# Mutating a minibinder against Cbei_0205

The starting design is a 70-residue, three-helix minibinder that rests its second and third helices on a helical face of Cbei_0205, an uncharacterized protein from Clostridium beijerinckii.

Target sequence: MDRFNCILNDTEYIYYLKRNKKFEKDRKFCKHNLKHFLDVARIAQLINLEESLGFNKEIIYTTAILHDIGKSLQYENGTPHEISSWEISKEILHNYRYNEEEIEIIKQGILGHRDKKSENFAQLMYRADKLSRLCISCKSIDECNWGDEKKNFKIYY

Starting binder: SLDIGPLLDPELTPADIAELEEFARDIQAMSDEEAYEEVMRRAEGRPLILIKGMHRILRRVRRLRRRARQ

Predicted complex (target, then binder):
Amino acid sequence: MDRFNCILNDTEYIYYLKRNKKFEKDRKFCKHNLKHFLDVARIAQLINLEESLGFNKEIIYTTAILHDIGKSLQYENGTPHEISSWEISKEILHNYRYNEEEIEIIKQGILGHRDKKSENFAQLMYRADKLSRLCISCKSIDECNWGDEKKNFKIYY
Amino acid sequence: SLDIGPLLDPELTPADIAELEEFARDIQAMSDEEAYEEVMRRAEGRPLILIKGMHRILRRVRRLRRRARQ
């Protein structure tokens, strides 16, 4: 977990985290902050353990904190946030000595976290992201454009 | 004295490179905190390739400063 914690203290990572907060200041829907990212990480790790999937905990946590880090660019210029999140993540991962095999797994998790048809590690991250949603307490649920299959009204983790 | 050439993405335009060179000169007179805030200001409305360039430069400057404080 040392590399994961180094990323949390990385100046560039913190910059994008603050940028998400700035662009979401008046957002009435789900926000993309560190609390959300850690919820996704913990849920993904619980699934990983309960289903004996065998993925590495640090890779799960690293993917979770990076998966939506580019959301501010989607608000600003429309670039899909999974693409921007991956572009931001490439260099950060190299700087903290993730190897090429680890980076490829994280890439798949970031790019596939929104895709129900994703397989393997990306499917784990998709499931965890969906299960992290707190639609049961969402004050804007009546205005939410998501179909019911994207919402989550139950707490499992 | 700071050579930013190795930090430049090959896809940057000459205008982008000039912008990053000016950024590099300006932040050398700033504290680490002031330089970080300067990235926040200059990045508004800018493409990701430039934002990444600014962070590469900031990271290099902060590293050099840590070594010089020994």
């Amino acid at each position: 977990m040392d590399r994961f914690n180094c990323i949390l203290n990385d100046t560039e990572y913190i910059y994008y985290l603050k940028r998400n907060k700035k662009f979401e200041k008046d957002r009435k829907f789900c926000k993309h902050n560190l609390k959300h990212f850690l919820d996704v990480a913990r849920i993904a790790q619980l699934i990983n353990l309960e289903e004996s999937l065998g993925f590495n905990k640090e890779i799960i946590y690293t993917t979770a904190i990076l998966h939506d880090i580019g959301k501010s660019l989607q608000y600003e210029n429309g670039t899909p946030h999974e693409i921007s999140s991956w572009e931001i993540s490439k260099e950060i991962l190299h700087n903290y000595r993730y190897n090429e095999e680890e980076i490829e797994i994280i890439k798949q998790g970031i790019l596939g976290h929104r895709d129900k048809k994703s397989e393997n590690f990306a499917q784990l991250m998709y499931r965890a992201d969906k299960l992290s949603r707190l639609c049961i307490s969402c004050k804007s649920i009546d205005e939410c454009n998501w179909g019911d299959e994207k919402k989550n009204f139950k707490i499992y983790y | 004295s700071l050579d930013i050439g190795p930090l430049l993405d090959p896809e940057l335009t000459p205008a982008d490179i000039a912008e990053l060179e000016e950024f590099a000169r300006d932040i050398q007179a700033m504290s680490d905190e002031e330089a970080y805030e300067e990235v926040m200001r200059r990045a508004e409305g800018r493409p990701l390739i430039l934002i990444k360039g600014m962070h590469r430069i900031l990271r290099r400057v902060r590293r050099l400063r840590r070594r010089a404080r020994q």

Binder Y36, V39, M40, I51 and H55 surround target Y15, while binder L48 lies against target Y16, L73 and I88. Salt bridges link binder E44 to target K22, binder R56 to target E91, and binder R59 to target D10 and E12. Every structure and binding outcome here is computed, not measured.

Each round mutates the incumbent, the best design so far, and only improvements carry forward.

## Round 1: Y36→T

Binder Y36, in helix 2, contacts target T11, Y15 and K18 and hydrogen-bonds to the Y15 backbone. The mutant is predicted to underperform the incumbent. Threonine only grazes target T11 and K18, probably lacking the reach to replace the ring.

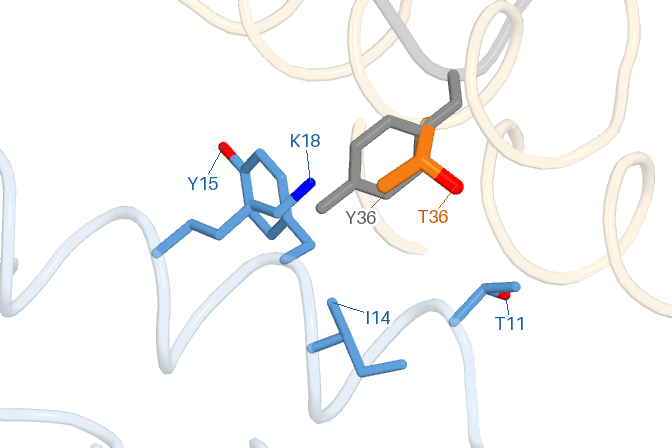
Y36→T, with the old side chain gray, the new one orange, and target T11, I14, Y15 and K18 blue. Each close-up shows one of several predicted models, with close polar atoms joined by dashes; the text goes by what most predictions agree on, which may be fewer bonds.

## Round 2: Y36→W/G45→Y/H55→L

Binder Y36 and H55 flank target Y15, and loop residue G45 makes a backbone hydrogen bond to target E76. Predicted affinity stays about the same. W36 adds target I14 but loses its hydrogen bond, Y45 leans on target E76, and L55 keeps histidine's partners. Lost packing on target Y16 and I88 may offset any gains.

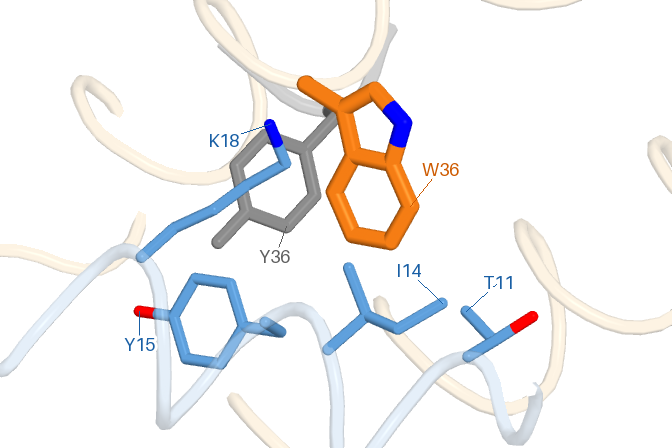
Y36→W near target T11, I14, Y15 and K18, with the old binder laid onto the new pose.

## Round 3: R46→K/L48→F/R56→L

Binder R46, in the loop, brushes target E76. In helix 3, L48 meets target Y16, L73 and I88, and R56 pairs with target E91. These mutations are expected to weaken binding greatly, and no reliable pose emerges. Crowding by phenylalanine or loss of the salt bridge could be responsible.

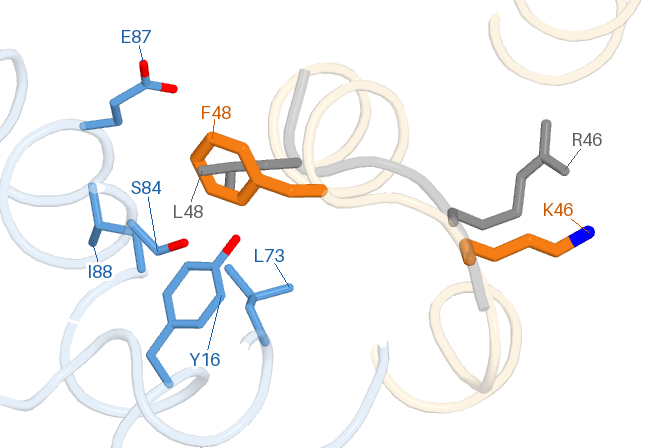
L48→F/R46→K with target Y16, L73, S84, E87 and I88.

## Round 4: H55→I/R59→Y

In helix 3, binder H55 touches target E12 and Y15, and R59 pairs with target D10 and E12. The modelled variant falls far behind the incumbent and cannot be placed confidently. Removing a positive charge beside acidic residues is one plausible cause.

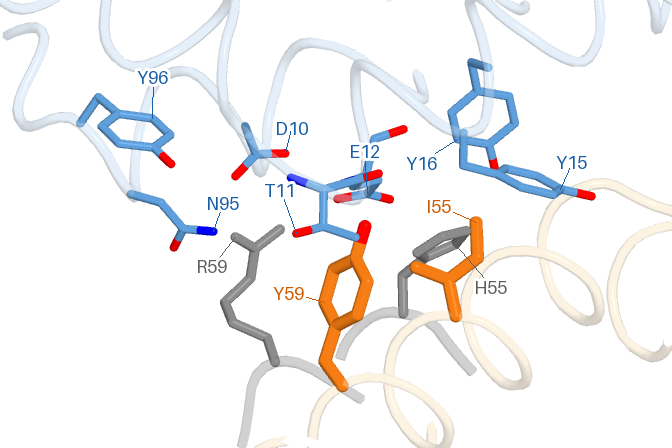
H55→I/R59→Y with target residues including D10, E12 and Y15.

## Round 5: K52→A

Binder K52, in helix 3, hydrogen-bonds to the backbone of target E87. Predicted affinity drops, and the pose becomes uncertain. Alanine may be too small to engage this part of the surface.

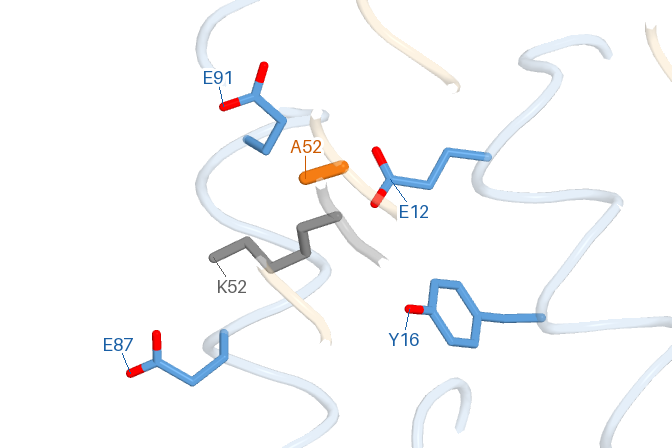
K52→A with target E12, Y16, E87 and E91.

## Round 6: M40→Y

Binder M40, in helix 2, rests on target Y15. The mutation is expected to improve binding slightly, giving a new incumbent. Y40 keeps that contact, hydrogen-bonds to the Y15 backbone and reaches target K18. Its broader ring probably covers the surface better.

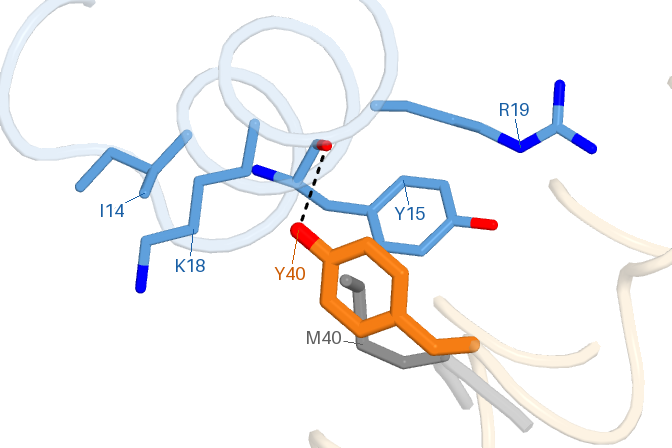
M40→Y with target I14, Y15, K18 and R19.

## Round 7: V39→Y/R46→M/L48→V

Binder V39 touches target Y15, R46 skims target E76, and L48 occupies the patch around target L73. The variant is predicted to perform far below the incumbent, with no dependable pose. Valine may underfill the patch, or tyrosine may crowd helix 2 against the target.

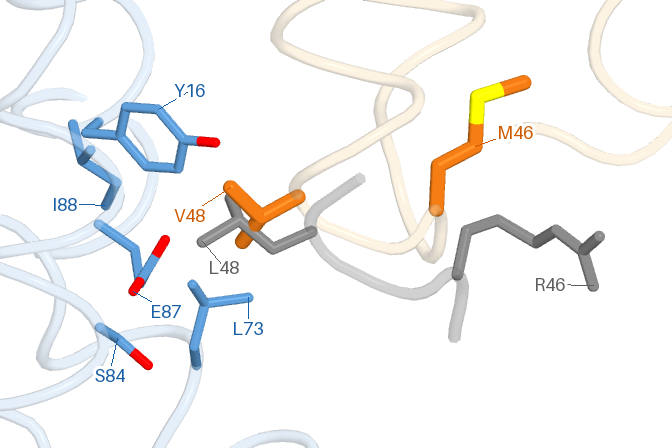
L48→V/R46→M with target Y16, L73, S84, E87 and I88.

## Round 8: Y36→K/R46→K/H55→F

Binder Y36 contacts target T11 and Y15, R46 grazes target E76, and H55 meets target E12 and Y15. Predicted affinity rises sharply, and all three mutations carry forward.

F55 spans target T11, E12 and Y15, K36 keeps only target T11, and K46 brushes target R19. Binder Y40 moves its hydrogen bond to the target T11 backbone, and binder A43 replaces V39 against target Y15. Better aromatic packing may explain the gain, though no mutation is tested alone.

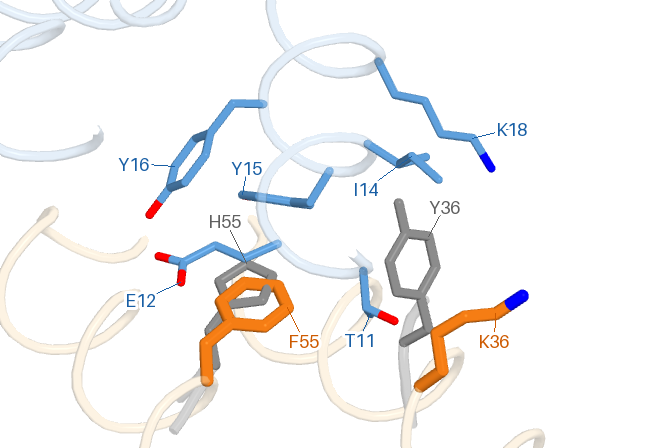
H55→F/Y36→K with target residues including T11, E12 and Y15.

## Round 9: Y40→W

Binder Y40 now lies against target T11 and Y15. Tryptophan is expected to leave binding about as it is. W40 covers target Y15, K18, R19 and K22, but the hydrogen bond to target T11 and binder E44's salt bridge disappear, suggesting an even trade.

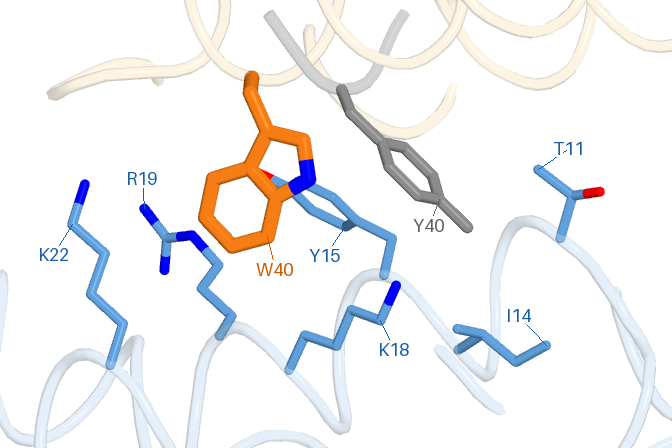
Y40→W with target T11, I14, Y15, K18, R19 and K22.

## Round 10: P47→S

Binder P47, in the loop, has no lasting target contact. The mutant matches the incumbent in predicted binding. Serine also stays clear of the target, which likely explains the tolerance despite some new contacts elsewhere.

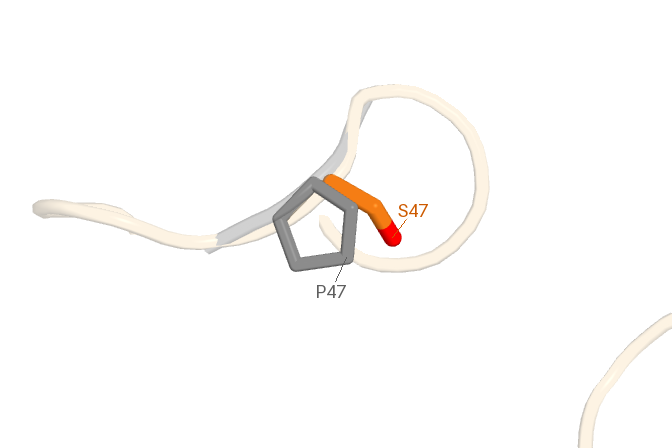
P47→S, with no target residue close enough to draw.

## Round 11: K52→L/R62→E

In helix 3, binder K52 now forms a salt bridge with target E87, and R62 hydrogen-bonds to target T11. Computed affinity is roughly retained. L52 lightly touches target E12, Y16, E87 and I88, E62 has no steady partner, and binder R59 trades target E91 for D10. Leucine may supply bulk that alanine lacked, although the surrounding design also differs.

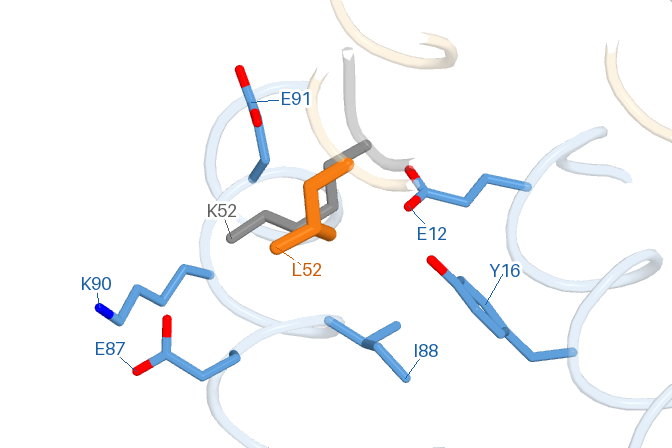
K52→L with target E12, Y16, E87, I88, K90 and E91.

## Round 12: F23→L/R62→N

Binder F23, in helix 1, makes no stable target contact, while R62 bonds to target T11. The pair is expected to improve binding and joins the incumbent. Neither new residue engages the target steadily, so the contacts do not explain the gain.

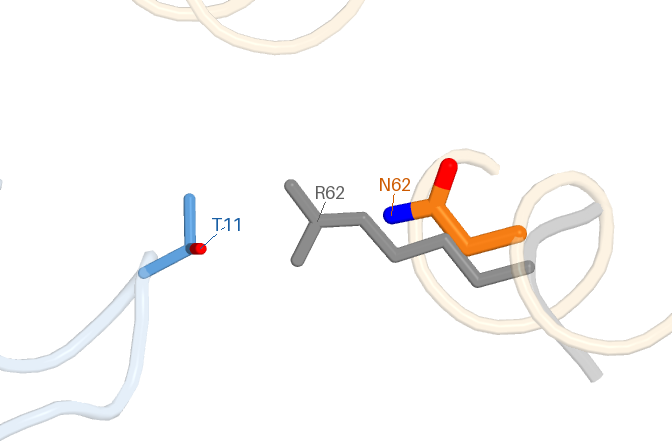
R62→N with target T11.

## Round 13: L23→F/K36→Y/Y40→M

These mutations restore starting residues. Binder L23 is off the interface, K36 touches target T11, and Y40 covers target T11, Y15 and K18. The variant is predicted to trail the incumbent by a wide margin. Y36 regains target Y15, F23 stays uninvolved, and M40 touches only target Y15. Losing the ring at position 40 may contribute, but its effect alone was slight earlier.

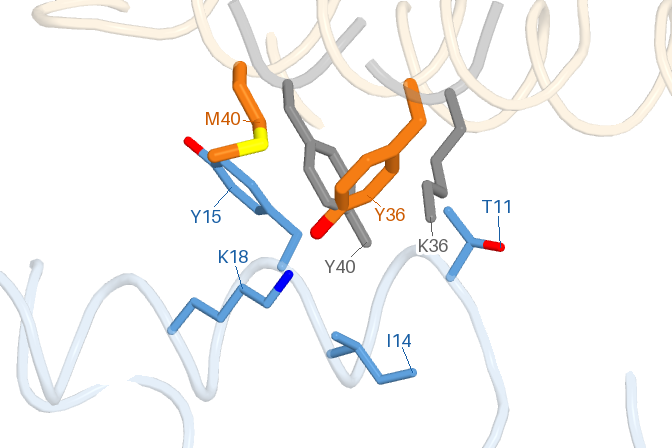
Y40→M/K36→Y with target T11, I14, Y15 and K18.

## Round 14: Y40→L/F55→A

Binder Y40 and F55 both press against target T11 and Y15. Predicted affinity falls steeply, leaving no trustworthy pose. Removing both rings probably strips away central packing.

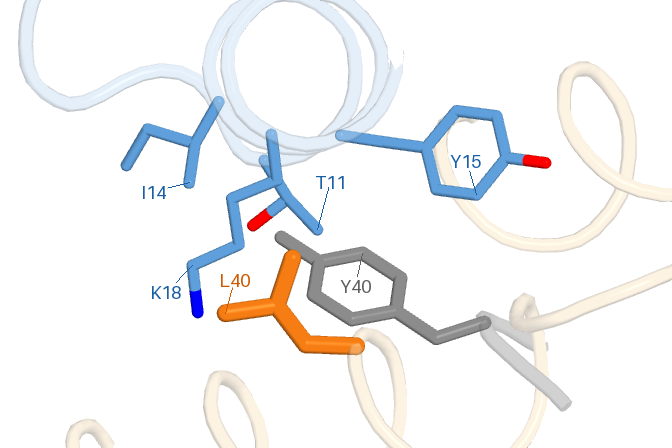
Y40→L with target T11, I14, Y15 and K18.

## Round 15: I51→F

Binder I51, in helix 3, sits against target Y15 and Y16. The mutation is expected to weaken binding severely. F51 keeps both partners and adds target R19, but binder L48 loses target Y16 and I88, and binder K52 loses its salt bridge. The larger ring seems to lever its neighbors away.

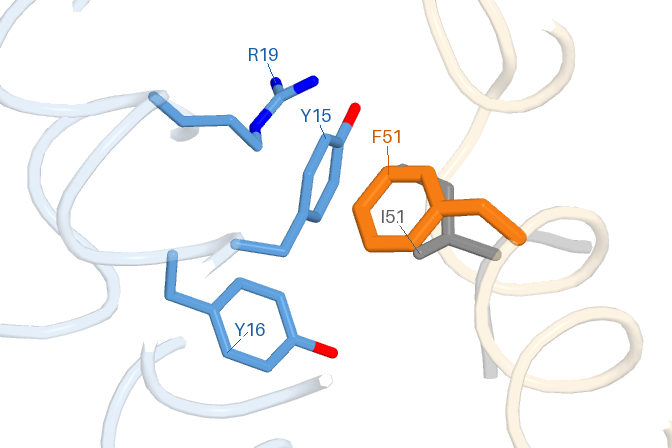
I51→F with target Y15, Y16 and R19.

## Round 16: K36→T

Binder K36 contacts target T11. The modelled mutant is about level with the incumbent. Threonine keeps that contact, although binder Y40 and F55 lose it. Unlike in round 1, no contact with target Y15 is at stake, which may explain the difference.

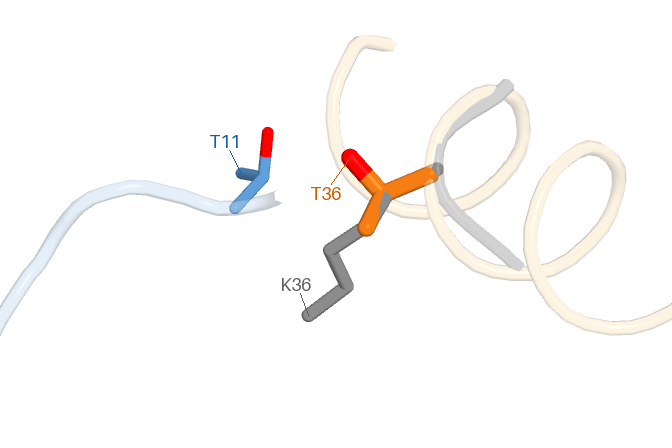
K36→T with target T11.

## Round 17: Y40→F

Binder Y40 contacts target T11, Y15 and K18 and hydrogen-bonds to the T11 backbone. Predicted affinity is essentially unchanged. F40 retains target T11 and Y15 without the hydrogen bond, suggesting that the ring matters more than the hydroxyl.

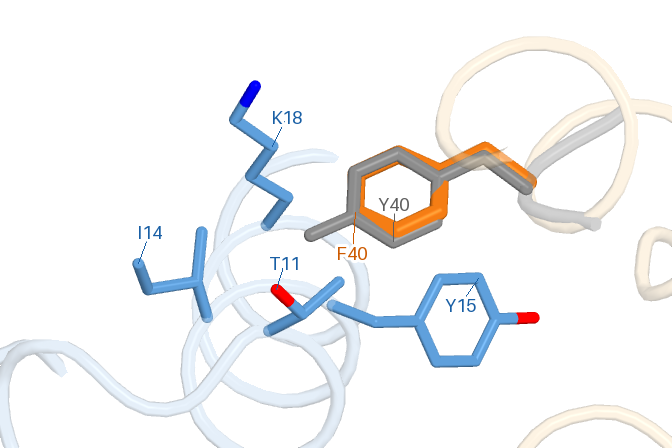
Y40→F with target T11, I14, Y15 and K18.

## The final design: F23→L/Y36→K/M40→Y/R46→K/H55→F/R62→N

The best design comes from round 12 and is predicted to bind far better than the start, with a confidently modelled interface.

Final binder: SLDIGPLLDPELTPADIAELEELARDIQAMSDEEAKEEVYRRAEGKPLILIKGMFRILRRVNRLRRRARQ

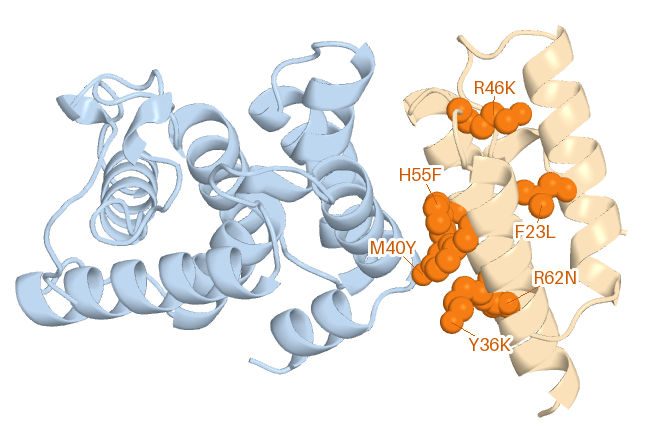
The final complex, with the target pale blue, the binder pale orange and side chains that differ from the start as orange spheres.

## What this target wants

The predictions favor aromatic packing around target T11 and Y15. Tyrosine, phenylalanine and tryptophan serve similarly at binder position 40, and phenylalanine at 55 accompanies the largest gain. With both rings present, position 36 accepts lysine or threonine.

Beside target Y16, L73 and I88, the models favor keeping the medium-sized aliphatic binder residues L48 and I51, though the evidence for L48 comes only from combined mutations. Complementary charges border this core: binder E44 faces target K22, and binder K52, R56 and R59 face target E87, E91 and E12.

The predictions argue against phenylalanine at binder position 51, alanine at 52, and removing the rings at 40 and 55 together. More tentatively, they also disfavor giving up the arginines at 56 and 59.